The target is a helix-turn-helix transcriptional regulator from Staphylococcus.

Target sequence: MKKGNKNFKLSNIRERNGFTQQKTADLLHITKQTYNSKENGHTDFTSTEMIKIAKTFNESLDTLFWEEKDNENVKRVV

Starting antibody Fv, with heavy and light chains each numbered sequentially: VH: QVQLVQSGAEVKKPGASVKVSCKASGYTFTNSGINWVRQAPGQGLEWMGEILIKYGVAYYDEKFQGRVTMTRDTSISTAYMELSRLRSDDTAVYYCARGELRGSISPDYWGQGTTVTVSS VL: DIQMTQSPSFLSASVGDRVTITCRASQSVEDELAWYQQKPEKAPKRLIYKASNLDSGVPSRFSGSGSGTEFTLTISSLQPEDFATYYCQQSDSLPSTFGQGTKLEIK

Predicted structure:
Amino acid sequence: MKKGNKNFKLSNIRERNGFTQQKTADLLHITKQTYNSKENGHTDFTSTEMIKIAKTFNESLDTLFWEEKDNENVKRVV
Amino acid sequence: QVQLVQSGAEVKKPGASVKVSCKASGYTFTNSGINWVRQAPGQGLEWMGEILIKYGVAYYDEKFQGRVTMTRDTSISTAYMELSRLRSDDTAVYYCARGELRGSISPDYWGQGTTVTVSS
Amino acid sequence: DIQMTQSPSFLSASVGDRVTITCRASQSVEDELAWYQQKPEKAPKRLIYKASNLDSGVPSRFSGSGSGTEFTLTISSLQPEDFATYYCQQSDSLPSTFGQGTKLEIK
């Protein structure tokens, strides 16, 4: 289990689309507790889950799941 | 001022499809969702699904999955619900209702309803 | 699915009475609970959203309370126009679900 920071981009976009954590968990066929753990960065979303979220909210994976790093070399992603 | 006006009553045979329209006015159509709710004669309300208008993304109660399609046309501020492979127990009044985004996600304004009768 | 159970299913009351209708969820829906009034052959009208917030234009004799699994709608002094069927709806979990309804009749 990785130590995580809350994914504020995902949280904000989810709320703007009228989704509770429970409703989003239901969409992904996982428990609310599991979703909460993933949104808070304690566990990872699967690739299937990330794609479903991106399609549901009509956002790119980068907008929802890109993690900024202190190492500047990592920021050169397209 | 907010108004949702639905298409007229339909009579269908089993196995057919029906497409109900819901024209919105008095608000920015793309800023909300449209819920579809039905009510069989003498029965309670049954939520069918919701379409997020801005993105055109819909999600349904699984009991209708595979038979229902919700779409919209933003150029005419109109949402649609199509139900296929109709059965006699699909006889109901079908409502569209605006999903409010500010402070609540429960529908606030409702269309007048569209009666769909499925009979052999 | 979250089952929403209303109590009572039928209620007979007089003008001026205080009426309380309850809605119980099979699991927590937090505060994502709305109340609707429906008159015969009319669309539902939302009265209360997020458990306790009165919609604009709804008379102050209506009030809502509760959270989690138990919610109430109260009409403090029943008026002739209040005879209708009332529904609760949870919107916390997919699919969204309604209670079975409470028909409020004139005594």
């Amino acid at each position: 289990m990785k130590k995580g920071n809350k994914n504020f981009k995902l949280s904000n976009i989810r709320e703007r689309n009228g989704f509770t954590q429970q409703k989003t968990a239901d969409l992904l066929h996982i428990t609310k507790q599991t979703y909460n753990s993933k949104e808070n960065g304690h566990t990872d979303f699967t690739s299937t889950e990330m794609i479903k979220i991106a399609k549901t909210f009509n956002e790119s994976l980068d907008t929802l799941f890109w993690e900024e790093k202190d190492n500047e070399n990592v920021k050169r992603v397209v | 001022q907010v108004q949702l006006v639905q298409s007229g009553a339909e009579v269908k045979k089993p196995g057919a499809s029906v497409k109900v329209s819901c024209k919105a006015s008095g608000y920015t159509f793309t800023n909300s969702g449209i819920n579809w709710v039905r009510q069989a004669p003498g029965q309670g309300l049954e939520w069918m699904g919701e379409i997020l208008i801005k993105y055109g993304v819909a999600y349904y109660d699984e009991k209708f999955q595979g038979r229902v399609t919700m779409t919209r046309d933003t150029s005419i501020s109109t949402a649609y619900m199509e139900l296929s492979r109709l059965r006699s127990d699909d006889t109901a009044v079908y409502y569209c209702a605006r999903g409010e985004l500010r402070g609540s996600i429960s529908p606030d304004y409702w269309g007048q309803g569209t009666t769909v009768t499925v009979s052999s | 699915d979250i089952q929403m159970t209303q109590s009572p299913s039928f209620l007979s009351a007089s003008v001026g009475d205080r009426v309380t209708i309850t809605c119980r969820a099979s699991q927590s829906v937090e505060d994502e609970l709305a109340w609707y009034q429906q008159k015969p052959e009319k669309a539902p009208k939302r009265l209360i959203y997020k458990a306790s917030n009165l919609d604009s234009g709804v008379p102050s004799r209506f009030s809502g309370s509760g959270s989690g699994t138990e919610f109430t709608l109260t009409i403090s002094s029943l008026q002739p126009e209040d005879f209708a069927t009332y529904y609760c709806q949870q919107s916390d979990s997919l699919p969204s679900t309604f209670g079975q309804g409470t028909k409020l009749e004139i005594k």

All structures and effects on binding described here are computed predictions that await testing by experiment.

## Trial 1: heavy Y55→F

Heavy Y55→F, in CDR-H2, scores about level with the starting design, which remains the current lead. Tyrosine lies against target F57 and N58, whereas phenylalanine meets K55 and N58. Heavy V57 also loses target T56, and heavy Y59 loses target F19. The tyrosine hydroxyl appears dispensable despite these shifts.

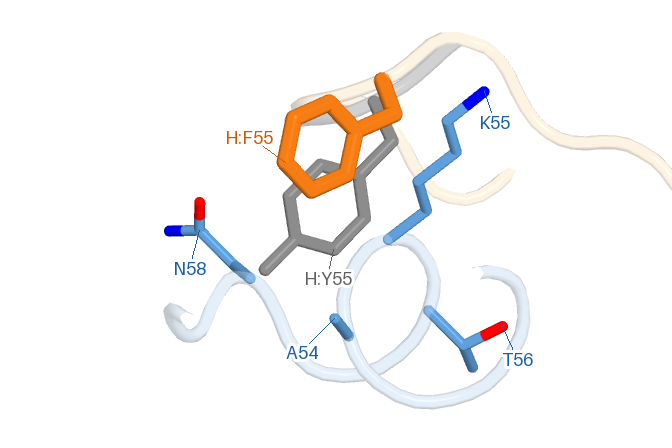
Heavy Y55→F near target K55, T56 and N58, with the old binder overlaid on the new pose, the old side chain gray, the new one orange and target residues blue. In every panel, a dashed line is a polar contact in that particular model; the discussion ignores those that don't recur across predictions.

## Trial 2: light D92→Q

Light D92→Q, in CDR-L3, makes no appreciable difference and is not retained. Both residues hydrogen-bond to target T20 and K23 through their backbone, which may explain the tolerance. Added contacts, from glutamine to target Q22 and from heavy I105 to target K23, bring no evident benefit.

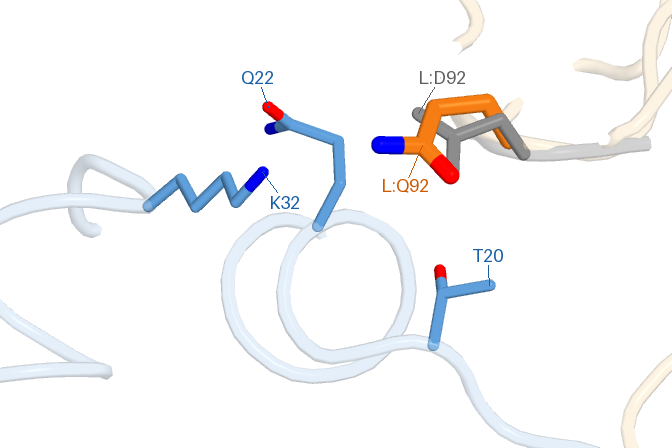
Light D92→Q with target T20, Q22 and K32.

## Trial 3: heavy L52→S

Heavy L52→S, in CDR-H2, is inferior by the score, so leucine stays. Leucine rests against target N17 and F19, while the serine variant cannot be placed reliably on the target. A short polar side chain probably covers this partly aromatic surface poorly.

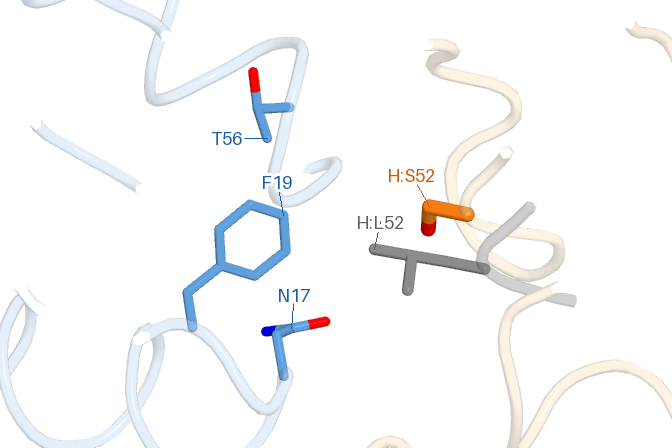
Heavy L52→S beside target N17, F19 and T56.

## Trial 4: heavy Y59→R

By the score, heavy Y59→R is inferior to the current lead and is dropped. This CDR-H2 tyrosine packs against target F19 and K23. The variant's binding geometry is uncertain, but giving up an aromatic partner for F19 and placing a positive charge near K23 are both plausible costs.

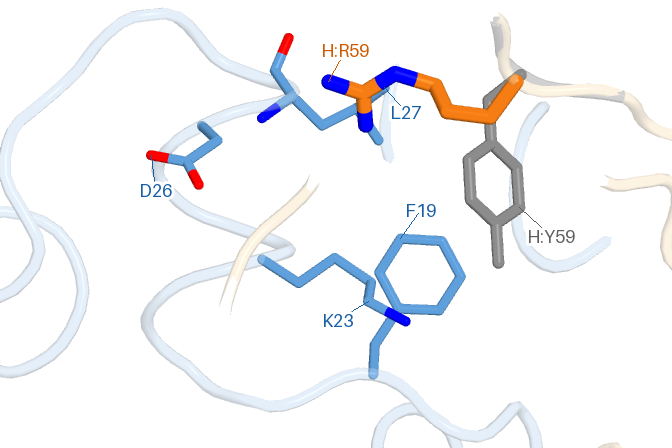
Heavy Y59→R overlaid on the earlier design's pose, with target F19, K23, D26 and L27.

## Trial 5: light L94→A

Light L94→A, in CDR-L3, gives an inferior score and is set aside. Leucine contacts target K23 and D26, and its backbone hydrogen-bonds to D26. No dependable arrangement emerges for alanine. Since it keeps the same backbone groups, reduced side-chain packing is the likelier cause.

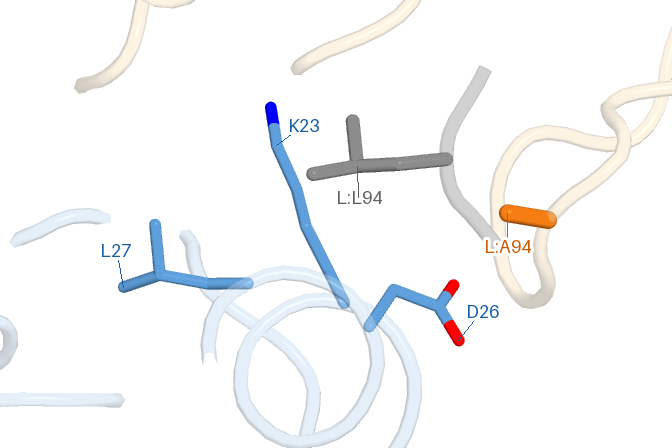
Light L94→A with target K23, D26 and L27.

## Trial 6: heavy L52→K

Heavy L52→K is comparable by the score, and the current lead is unchanged. Leucine's packing against target N17 and F19 gives way to a glancing contact with N17. As lysine is tolerated and serine is not, side-chain length may matter here, although the contacts do not show how lysine compensates.

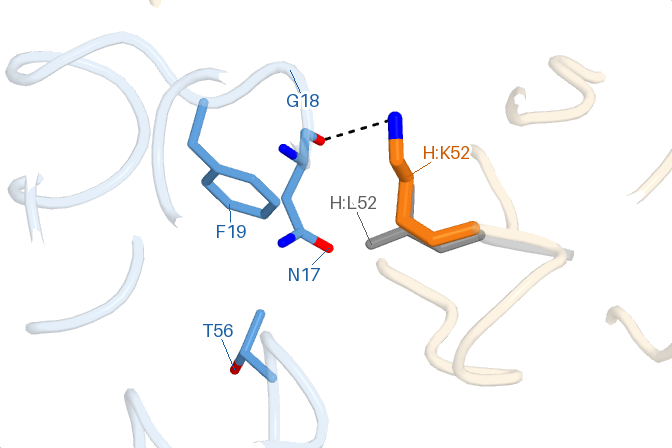
Heavy L52→K near target N17, G18, F19 and T56.

## Trial 7: light S93→L

With light S93→L, in CDR-L3, the design is inferior by the score, and serine is kept. Serine hydrogen-bonds to target D26, while the leucine variant has no well-defined placement. A bulky nonpolar group may be poorly suited to a site beside this carboxylate.

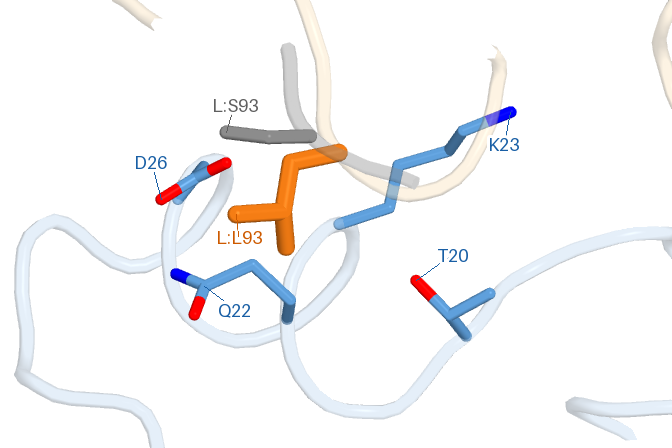
Light S93→L overlaid on the earlier design's pose, with target T20, Q22, K23 and D26.

## Trial 8: heavy I105→G

Heavy I105→G, in CDR-H3, is superior by the score and becomes the current lead. Isoleucine sits against target G18, whereas glycine only grazes G18 and K23. The contacts therefore do not explain the gain, though glycine may relieve crowding or let the loop bend more favorably.

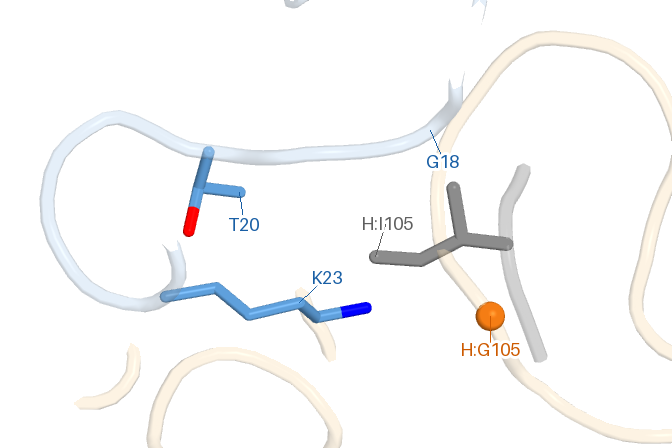
Heavy I105→G beside target G18, T20 and K23.

## Trial 9: heavy Y55→S

Heavy Y55→S yields a superior score and is carried forward. In the preceding lead, tyrosine packs against target N58. Serine preserves that contact and adds a hydrogen bond to the backbone of target T56, near the end of a helix. Its short side chain seems to place a hydroxyl where the longer tyrosine does not.

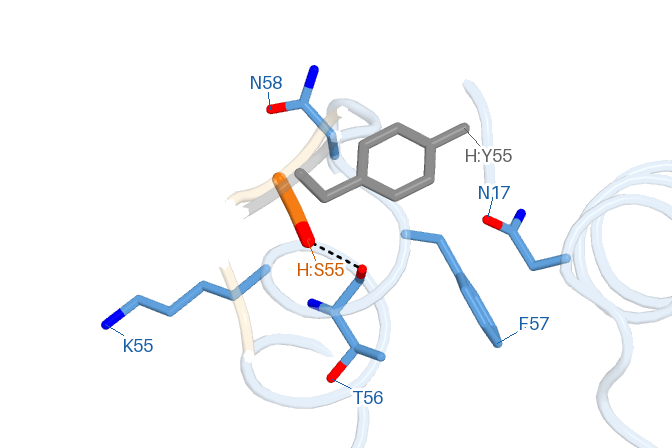
Heavy Y55→S with target K55, T56, F57 and N58.

## Trial 10: heavy S55→L

Heavy S55→L is far inferior by the score and is discarded. Serine touches target N58 and bonds to the T56 backbone, but the leucine complex is too uncertain to assign contacts. Leucine's side chain cannot make that bond. Because tyrosine and phenylalanine are accommodated without it, leucine's branched shape may also fit badly.

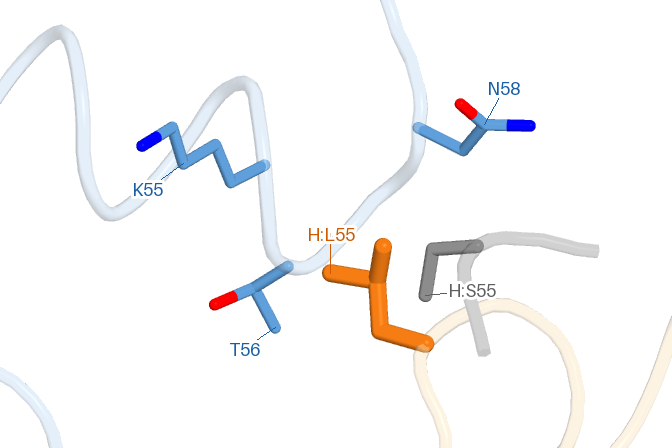
Heavy S55→L near target K55, T56 and N58.

## Trial 11: light L94→I

By the score, light L94→I is superior, and the substitution joins the current lead. Both isomers pack against target K23 and D26 and make the backbone hydrogen bond to D26. These unchanged partners leave the gain unexplained, although branching closer to the backbone may give a snugger fit.

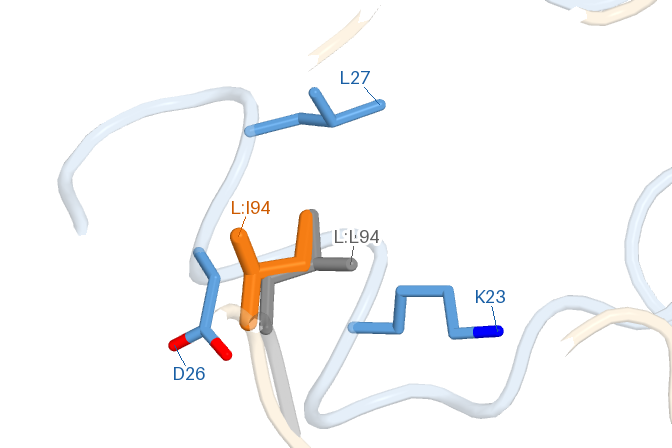
Light L94→I beside target K23, D26 and L27.

## Trial 12: heavy G99→R

Heavy G99→R, in CDR-H3, is far superior by the score and is adopted. Glycine has no persistent contact with the target, whereas arginine hydrogen-bonds to the backbone of target N17. Heavy L101 also gains packing against target N17 and a backbone-to-backbone hydrogen bond with G18. This closer engagement of the loop apparently outweighs any repulsion between the arginine and nearby target K23.

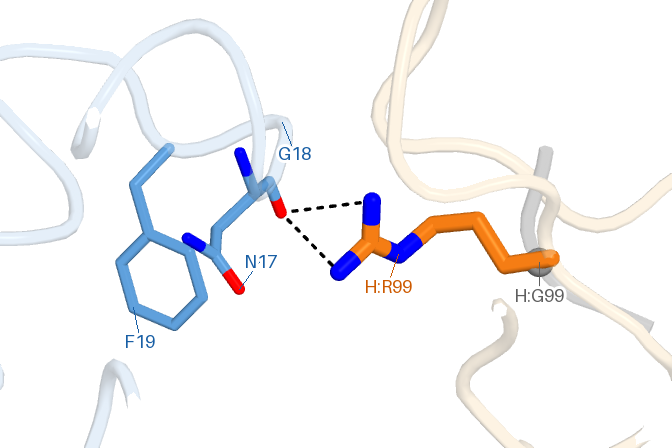
Heavy G99→R with target N17, G18 and F19.

## Trial 13: light E30→A

Light E30→A, in CDR-L1, leaves the score essentially unchanged and is not taken up. Glutamate forms a salt bridge with target K32, while alanine makes no lasting contact. The bridge seems to contribute little, as is common when water competes for charged groups.

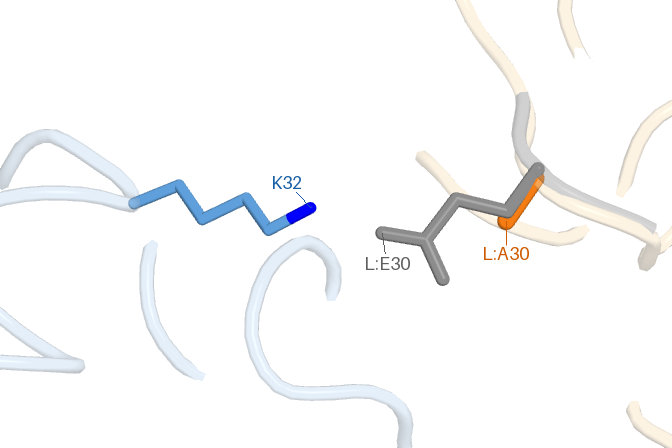
Light E30→A and target K32.

## Trial 14: heavy K54→I

The heavy K54→I variant scores on a par with the current lead, which keeps its lysine. At this CDR-H2 position, lysine merely brushes target N58 and isoleucine packs against it. Extra nonpolar contact with a polar loop residue appears to offer little.

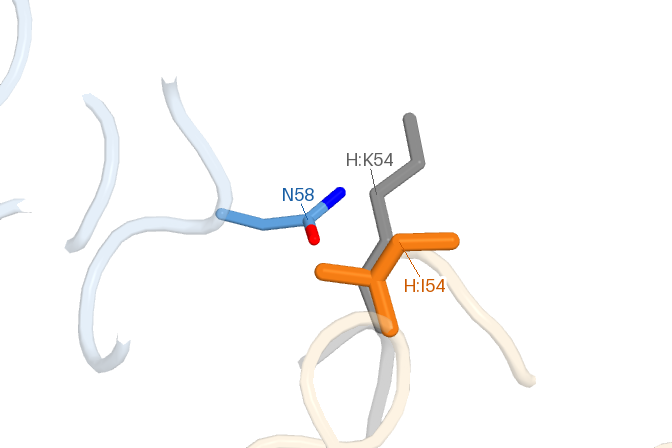
Heavy K54→I beside target N58.

## Trial 15: light I94→H

Light I94→H is inferior by the score, so isoleucine remains. In the current lead, isoleucine contacts target K23, D26 and now also L27. Histidine keeps the backbone bond to D26 but packs against F19 and K23. Heavy S55 also loses its contact with target N58, and light D92 loses a hydrogen bond to target T20. The flat, more polar ring probably suits this helix face less well than an aliphatic group.

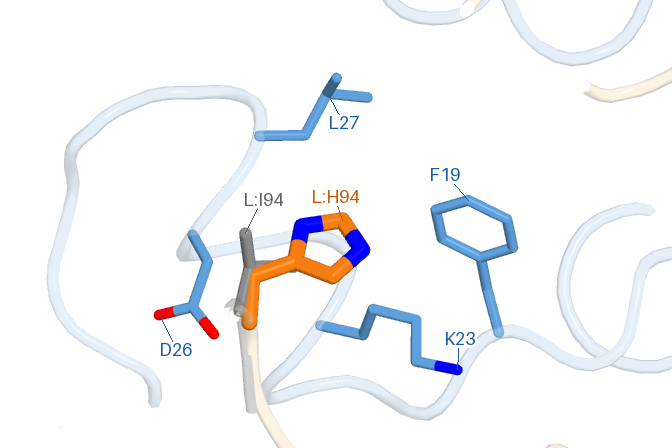
Light I94→H with target F19, K23, D26 and L27.

## Trial 16: heavy R99→Q

An inferior score follows heavy R99→Q, and arginine is retained. Its hydrogen bond to the target N17 backbone is replaced by marginal contacts with N17, G18 and K23, and light I94 loses target L27. Glutamine removes the like-charge pairing with target K23 but may be too short to anchor the loop.

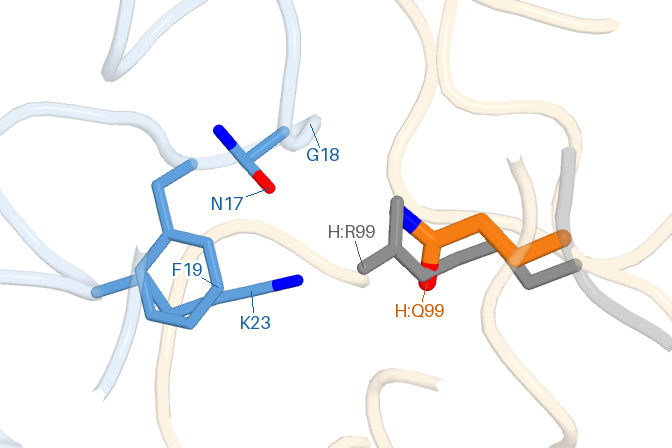
Heavy R99→Q near target N17, G18, F19 and K23.

## Trial 17: light S93→N

Light S93→N is roughly equivalent by the score and is not carried forward. Serine's hydrogen bond to target D26 is exchanged for packing against target Q22. That bond thus appears replaceable, and the earlier penalty for leucine more likely reflects its nonpolar bulk.

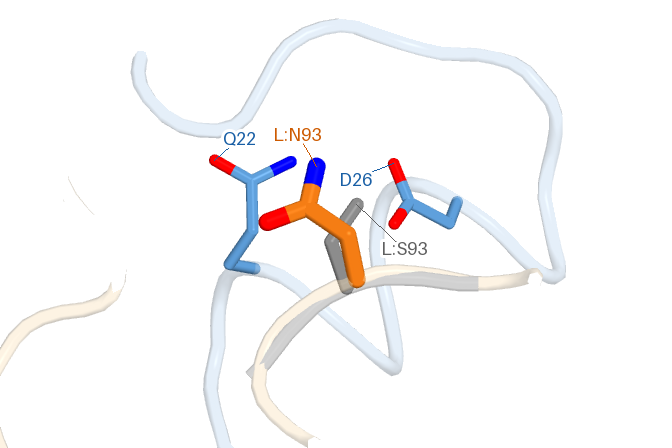
Light S93→N with target Q22 and D26.

## Final design and target preferences

The best design overall combines heavy Y55→S/G99→R/I105→G with light L94→I and is far superior to the start by the score.

Final sequences: VH: QVQLVQSGAEVKKPGASVKVSCKASGYTFTNSGINWVRQAPGQGLEWMGEILIKSGVAYYDEKFQGRVTMTRDTSISTAYMELSRLRSDDTAVYYCARRELRGSGSPDYWGQGTTVTVSS VL: DIQMTQSPSFLSASVGDRVTITCRASQSVEDELAWYQQKPEKAPKRLIYKASNLDSGVPSRFSGSGSGTEFTLTISSLQPEDFATYYCQQSDSIPSTFGQGTKLEIK

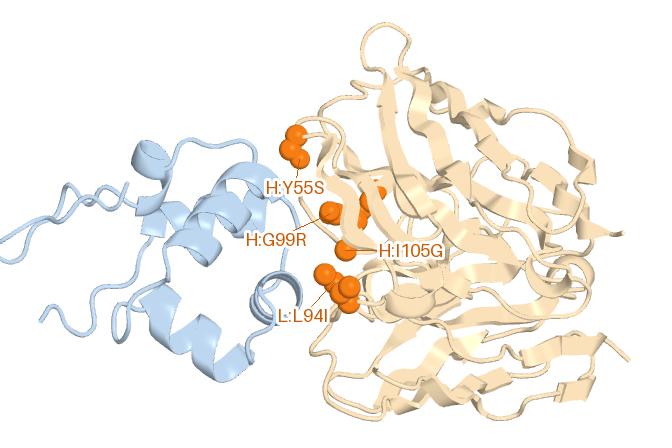
The final complex, with the target pale blue, the binder pale orange and the side chains that differ from the start as orange spheres.

The final interface is modelled with confidence and rests mainly on CDR-H3, CDR-H2 and CDR-L3. In CDR-H3, the predictions favor arginine at heavy 99, a long hydrogen-bond donor that reaches the target N17 backbone, with heavy L101 lying along target N17 and G18. Glycine is preferred to isoleucine at heavy 105. In CDR-H2, they favor a small hydroxyl-bearing residue at heavy 55 for the target T56 backbone, tyrosine at heavy 59 against target F19 and L27, and a longer side chain such as leucine at heavy 52.

In CDR-L3, backbone hydrogen bonds engage target T20, K23 and D26. The predictions favor a compact polar residue at light 93 and a branched aliphatic one at light 94, where isoleucine is the best of those tried. Losing the salt bridge at light 30, or adding packing at light 92 or heavy 54, has little computed effect.

The predictions disfavor serine at heavy 52, arginine at heavy 59, glycine or glutamine at heavy 99, leucine at light 93, alanine or histidine at light 94 and, strongly, leucine at heavy 55.